The target is a TonB C-terminal domain-containing protein from Marinobacter similis, possibly just one domain of it. The site of interest spans a helical face, several strands and nearby loops, and the binder is a nanobody.

Target sequence: MASKAQQQSTGRASQERAGGTRGDAKSYFAKLMAWLHQHKDYPPELKKEKVQGVVVIKFSINQRGEVISASIKTGSGHASLDQAALDMLERANPVPPIPEAMARERLTLAIPVEYSLITR

Starting nanobody: DVQLVESGGGLVHPGGSLRLSCAASGRTSDILTMGWFRQAPGKDREFVAAISWYDGSTYYADSVQGRFTISRDNDKNSVYLQMNSLKPEDTAVYYCAATGEYNGFPEEEDFDYWGRGTQVTVSS

This is the structural model for those sequences.
Amino acid sequence: MASKAQQQSTGRASQERAGGTRGDAKSYFAKLMAWLHQHKDYPPELKKEKVQGVVVIKFSINQRGEVISASIKTGSGHASLDQAALDMLERANPVPPIPEAMARERLTLAIPVEYSLITR
Amino acid sequence: DVQLVESGGGLVHPGGSLRLSCAASGRTSDILTMGWFRQAPGKDREFVAAISWYDGSTYYADSVQGRFTISRDNDKNSVYLQMNSLKPEDTAVYYCAATGEYNGFPEEEDFDYWGRGTQVTVSS
């Protein structure tokens, strides 16, 4: 059963300028999460050893989508998974740029990254 | 700046229900996550529930999972906490909180804006 865990509710709200920043933010965050997902790899050696967990990373980006800081907010209990999450972010850098309509110079996110050996 | 005003607290018997409201004003376009925390006398403030502003994802403390429901009204820049099956241990001051971070794992230190709190008392 493929999990469509997210963003289903984002449907579509098109970018209505009168609607303002919230519509832009919703669309941007959906694109950002999809972008990060594209760069997530489960390292083969960790998968073979059945190392699993959730890593919460906290990072900030500038308007061009460049990662300007990154850290582990909450570790998985496994330094190797924690590093895998940071490596994912490095591969994804730069992320999609912050839309001008959001009027932000920087954006900070705390995102859980799950490494799970679900069946299967 | 962002101001948060809670309402809806009160006294209720065990098993009862209350609905808390939190209205945000000011620079509300800066908010990406809103939530509720509570503090019982003599205890640390603890997380209760949070909701992501733009995608509606919700997060709950284990102690309230299944009994409390957080929701958001976009038109009113407000969040609500529907509290059902209330227990005496739910007695606390409930604080609304907001942050300009996209936060999928909310903790107290992540929140920048706080309301003054509303008292909830669950007693016979």

Nothing here has been measured: every structure and outcome is a computed prediction. Residues are numbered sequentially along each chain, without an antibody numbering scheme. Substitutions are always in the nanobody, and each trial is compared with the best design so far, called the reference.

At the start, the nanobody's CDR3 lies along a target strand, where Y102 and G104 form backbone hydrogen bonds with target T108 and A110. On either side, binder E101 and D110 make salt bridges with target K58 and K73. CDR2 rests on the target's helical face, and CDR1 reaches the target's loop residue R104.

Trial 1 makes L32A/F105L, and predicted binding is weaker. In the reference, L32 in CDR1 packs against target R104, while F105 in CDR3 covers target V56 and hydrogen-bonds through its backbone to target K73. The variant cannot be placed reliably. Both side chains shrink, so lost packing is plausible, but their effects cannot be separated.

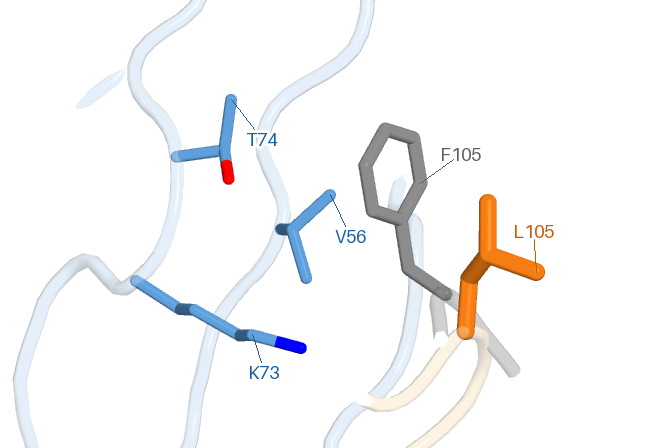
F105L overlaid on the earlier pose near target V56, K73 and T74, with the old side chain gray, the new one orange and target residues blue. The close-ups each come from a single predicted structure, whose polar contacts are dashed; the text counts only contacts that most of the models share.

In trial 2, Y102F brings a predicted loss. Y102 sits against target F29, M33, L109 and I111, a hydrophobic patch where helix meets strand. Phenylalanine keeps the ring and drops only the hydroxyl, yet no dependable pose emerges. The hydroxyl has no identified hydrogen-bond partner, so the contacts do not explain the loss.

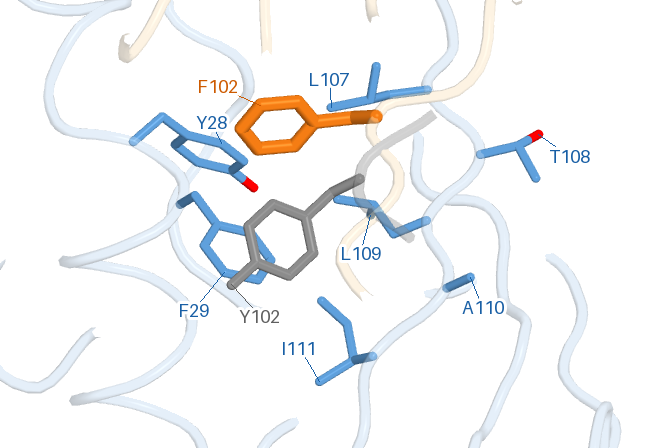
Y102F near target F29, L109 and I111.

Trial 3 introduces Y54R, which is predicted to diminish binding sharply. Y54 in CDR2 lies on target A25 and F29, and with arginine there the binding mode becomes uncertain. A positive charge probably suits this helix poorly, since the target already presents R22 and K26 nearby.

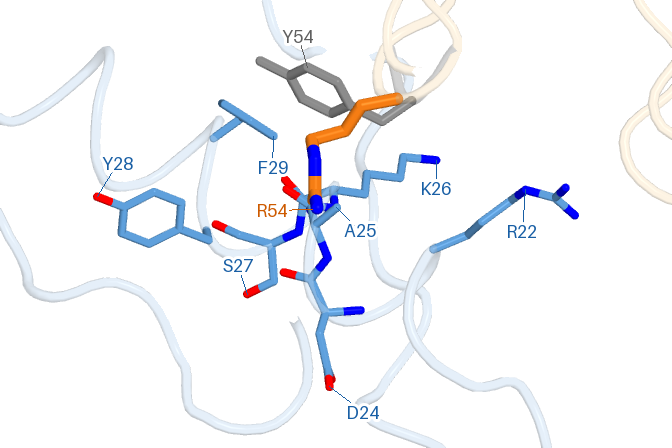
Y54R overlaid on the earlier pose near target R22, A25, K26 and F29.

With T28P/D55M in trial 4, predicted binding is stronger. Position 28 in CDR1 has no lasting target contact before or after. D55 in CDR2 has none either, but M55 packs against target F29 and A30, and as the pose shifts, framework residue D75 gains a salt bridge with target R22. Methionine's flexible, nonpolar chain suits that helical surface, though proline may also contribute by stiffening CDR1. Both substitutions enter the reference.

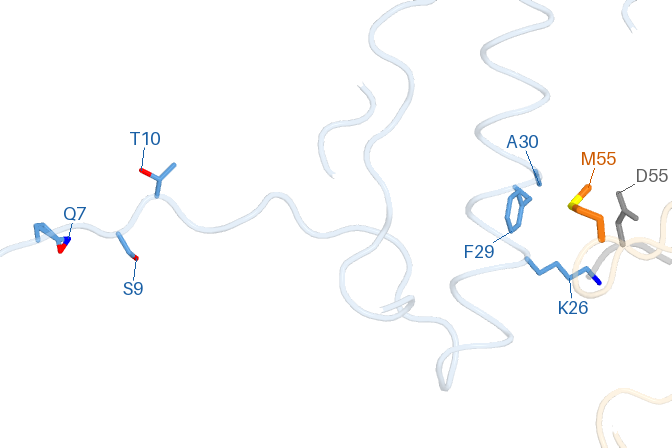
D55M near target K26, F29 and A30.

Trial 5 makes D30S, for a large predicted loss. D30 in CDR1 hydrogen-bonds to target R104 through its backbone, which serine could equally do, yet the variant finds no settled placement. The aspartate might help shape the loop in this reference, but the contacts leave the cause open.

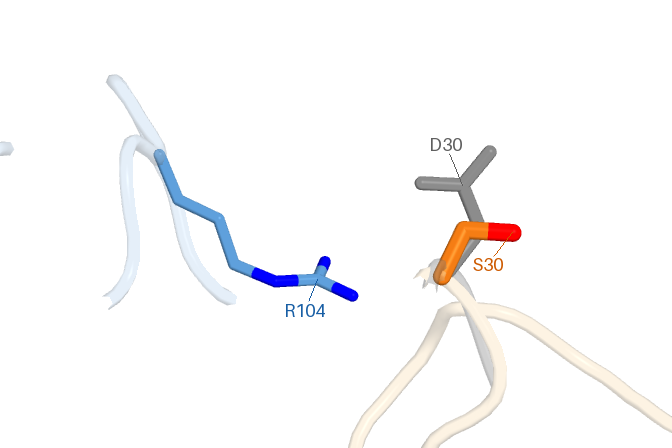
D30S overlaid on the earlier pose beside target R104.

In trial 6, D30Y/N103W is predicted to diminish binding greatly. D30 again gives way, and N103 in CDR3, which only grazes target A110, becomes much bulkier. No reliable complex is modelled. Tryptophan could crowd the paired backbones, but changing D30 alone has already proved costly, so neither substitution can be singled out.

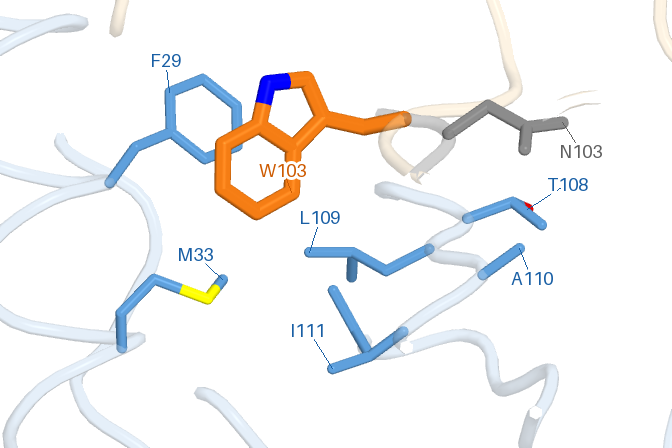
N103W overlaid on the earlier pose near target L109, A110 and I111.

Trial 7 applies Y102F to the reference carrying T28P/D55M, and predicted binding is much weaker. The tyrosine still occupies the patch around target F29 and I111, and the phenylalanine variant again lacks a trustworthy pose. The added CDR2 packing does not make this small change tolerable.

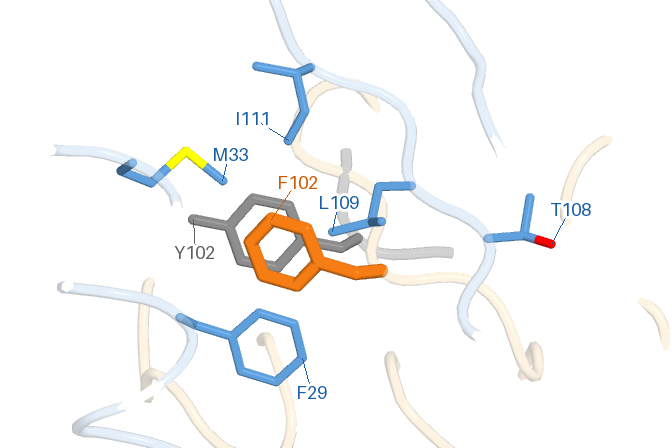
Y102F near target F29, M33, L109 and I111.

Y54I/Y102I, in trial 8, gives a large predicted loss. In the reference, Y54 spreads across target R22, A25, K26 and F29, and Y102 meets F29 from the strand side. The variant's placement is unresolved. Isoleucine is hydrophobic but shorter and branched, so it probably cannot cover the surface that these rings do.

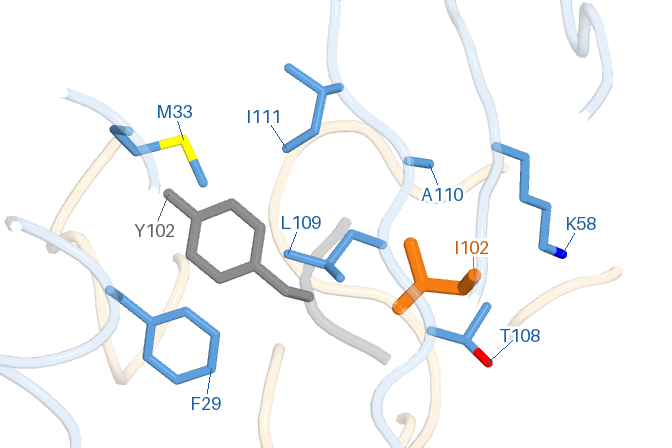
Y102I overlaid on the earlier pose near target F29, M33, L109 and I111.

Trial 9 introduces D110E, and predicted binding is far weaker. Binder D110 forms a salt bridge with target K73. Glutamate keeps the charge and adds just one methylene, yet the model cannot dock the variant convincingly. The contacts offer no clear reason, and no general rule against glutamate follows.

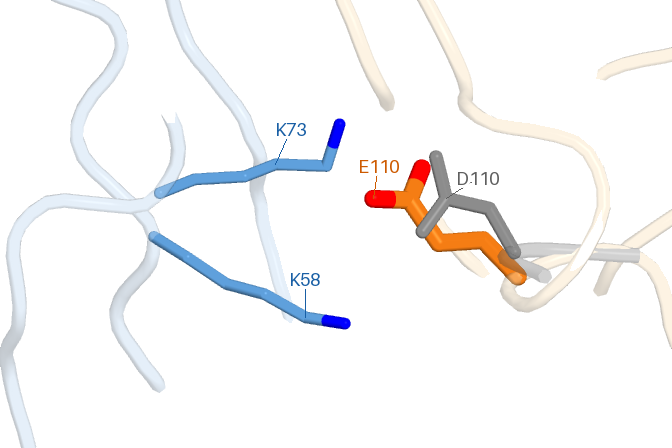
D110E overlaid on the earlier pose near target K58 and K73.

In trial 10, G100N is predicted to diminish binding. Both glycine and asparagine at this CDR3 position only brush target R104, but the pose shifts and binder Y54 loses its contact with target K26. Adding a side chain may disturb the loop while gaining nothing at the interface.

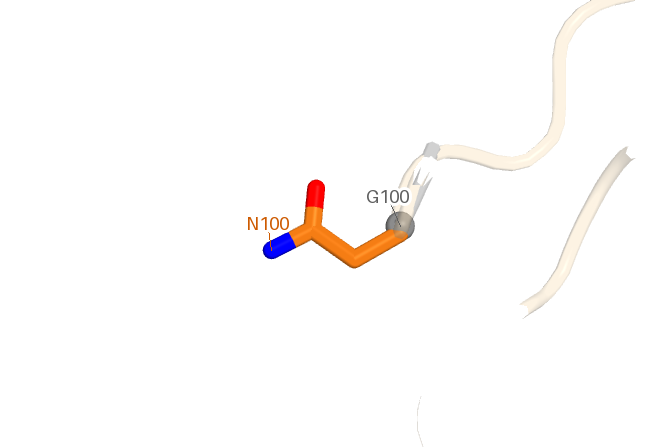
G100N with the old binder overlaid on the new pose and no target residue close enough to draw.

Trial 11 combines I31F/L32I/Y102V/D110R, and the predicted loss is large. In the reference, I31 skims target R104, L32 packs against target F29 and R104, Y102 fills the hydrophobic patch and D110 pairs with target K73. No credible pose remains. Valine probably underfills the patch and arginine would put like charges together, but the loss cannot be apportioned.

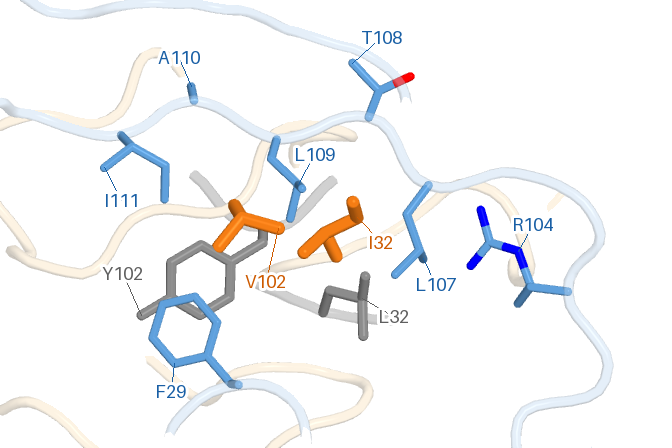
Y102V and L32I near target F29, R104, L109 and I111.

Trial 12 makes G104L, which is predicted to boost binding. Leucine keeps the glycine's backbone hydrogen bonding with target A110 and adds packing against target P112. Binder N103 also settles against A110, although F105 loses its backbone bond to target K73. This lone substitution suggests that glycine leaves nonpolar surface uncovered beside the strand. L104 joins the reference.

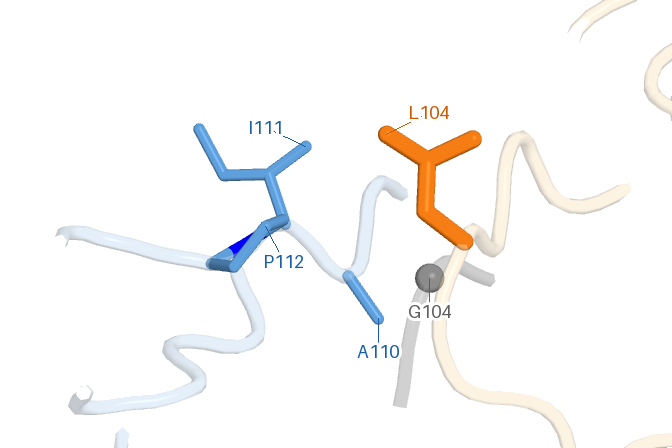
G104L near target A110, I111 and P112.

With Y54F/E101Q in trial 13, predicted binding is weaker. F54 still touches target R22, A25 and K26 but no longer F29. Q101 retains the packing against target T108 but, being neutral, loses the salt bridge with target K58. Either missing interaction could account for the decline.

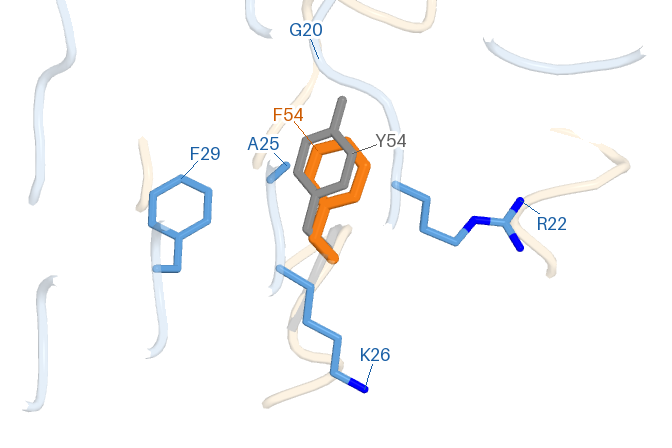
Y54F near target R22, A25, K26 and F29.

Trial 14 introduces Y102I, for a large predicted loss. Isoleucine preserves the backbone bonds with target T108 and A110 and still touches target F29 and L109, but it gives up M33 and I111 while picking up L107. The pose shifts, separating binder L32 from target F29, binder M55 from target A30 and binder N74 from target R22. Backbone pairing alone seems insufficient: a ring here apparently helps seat the rest of the nanobody.

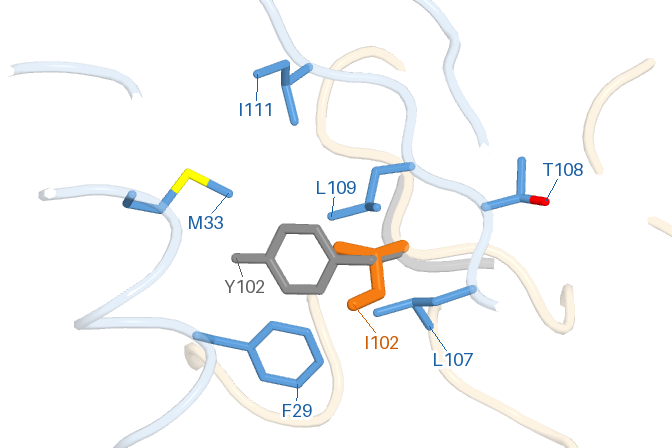
Y102I near target F29, M33, L107, L109 and I111.

In trial 15, Y54N/D110E leaves predicted binding about the same. N54 keeps contact with target A25 and F29, leaves R22 and K26, and reaches target G19, hydrogen-bonding to its backbone. E110 bridges to target K58 and K73, as D110 does in this reference. In the shifted pose, binder P28 meets target E16, R17 and A18, while binder N74 and D75 lose target R22. These changes may offset one another, and glutamate at 110 can evidently be accommodated in this setting. The reference stays as it is.

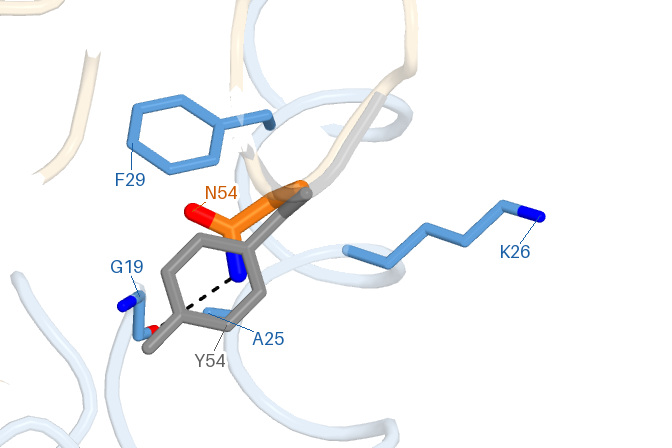
Y54N near target G19, A25, K26 and F29, with the old binder overlaid on the new pose.

Trial 16 combines D30A/Y59Q/Y102F/F105M, and the result is a predicted gain. Binder A30 only grazes target R104, and the backbone bonds to that arginine from positions 30 and 100 disappear. Position 59 in CDR2 stays out of steady contact. M105 covers target V56 and P112, as F105 does in the reference. F102 keeps the strand pairing and the packing against target F29, L109 and I111 but releases M33, which binder L104 now touches.

That handover might explain why Y102F is tolerated here after its losses in designs with glycine at 104. No variant tests this directly, and no single substitution can claim the gain. All of them are carried forward.

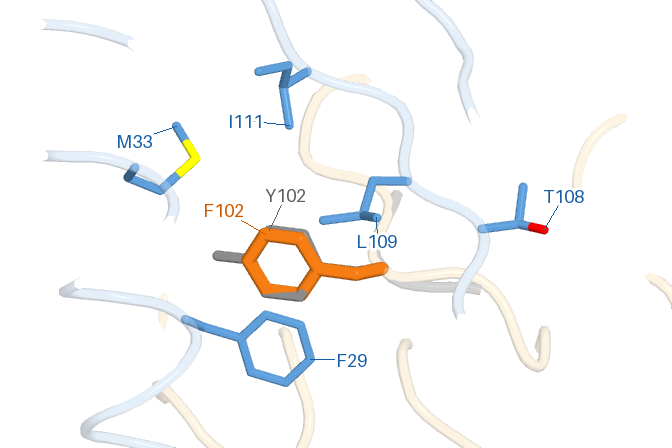
Y102F near target F29, M33, L109 and I111.

The best design overall is this one, carrying T28P/D30A/D55M/Y59Q/Y102F/G104L/F105M. Its interface is modelled with confidence, and its predicted binding is far stronger than that of the starting nanobody.

Final nanobody: DVQLVESGGGLVHPGGSLRLSCAASGRPSAILTMGWFRQAPGKDREFVAAISWYMGSTQYADSVQGRFTISRDNDKNSVYLQMNSLKPEDTAVYYCAATGEFNLMPEEEDFDYWGRGTQVTVSS

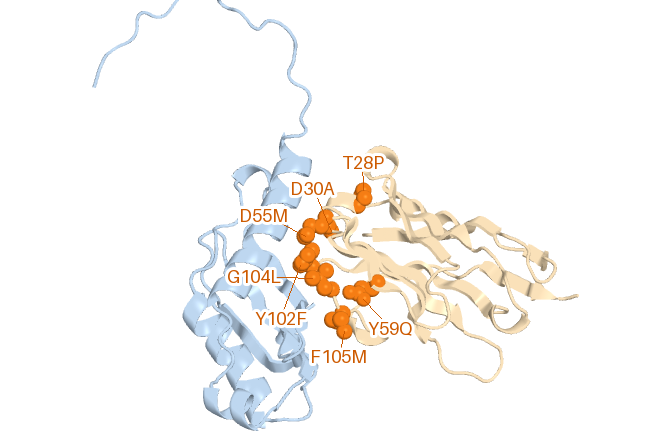
The final complex, with the target pale blue, the binder pale orange and side chains that differ from the start as orange spheres.

The predictions favor a CDR3 whose backbone pairs with target T108 and A110 and whose side chains cover the adjoining hydrophobic surface. That means an aromatic ring at binder position 102 against target F29, L109 and I111, leucine at 104 against target M33, I111 and P112, and a sizable nonpolar residue at 105 over target V56. On the helical face, they favor binder Y54 and M55 around target F29, with binder L32 between that ring and target R104.

Around this core, the favored design meets positive charges with acidic residues: binder E101 with target K58, binder E107 and D110 with target K73, and binder D75 with target R22. The predictions argue against short branched residues at binder position 102, arginine at 54 and asparagine at 100, and more tentatively against removing or reversing those negative charges. Changes at binder position 30, as well as Y102F and D110E, fare differently in different company, so each needs judging in the design that will carry it.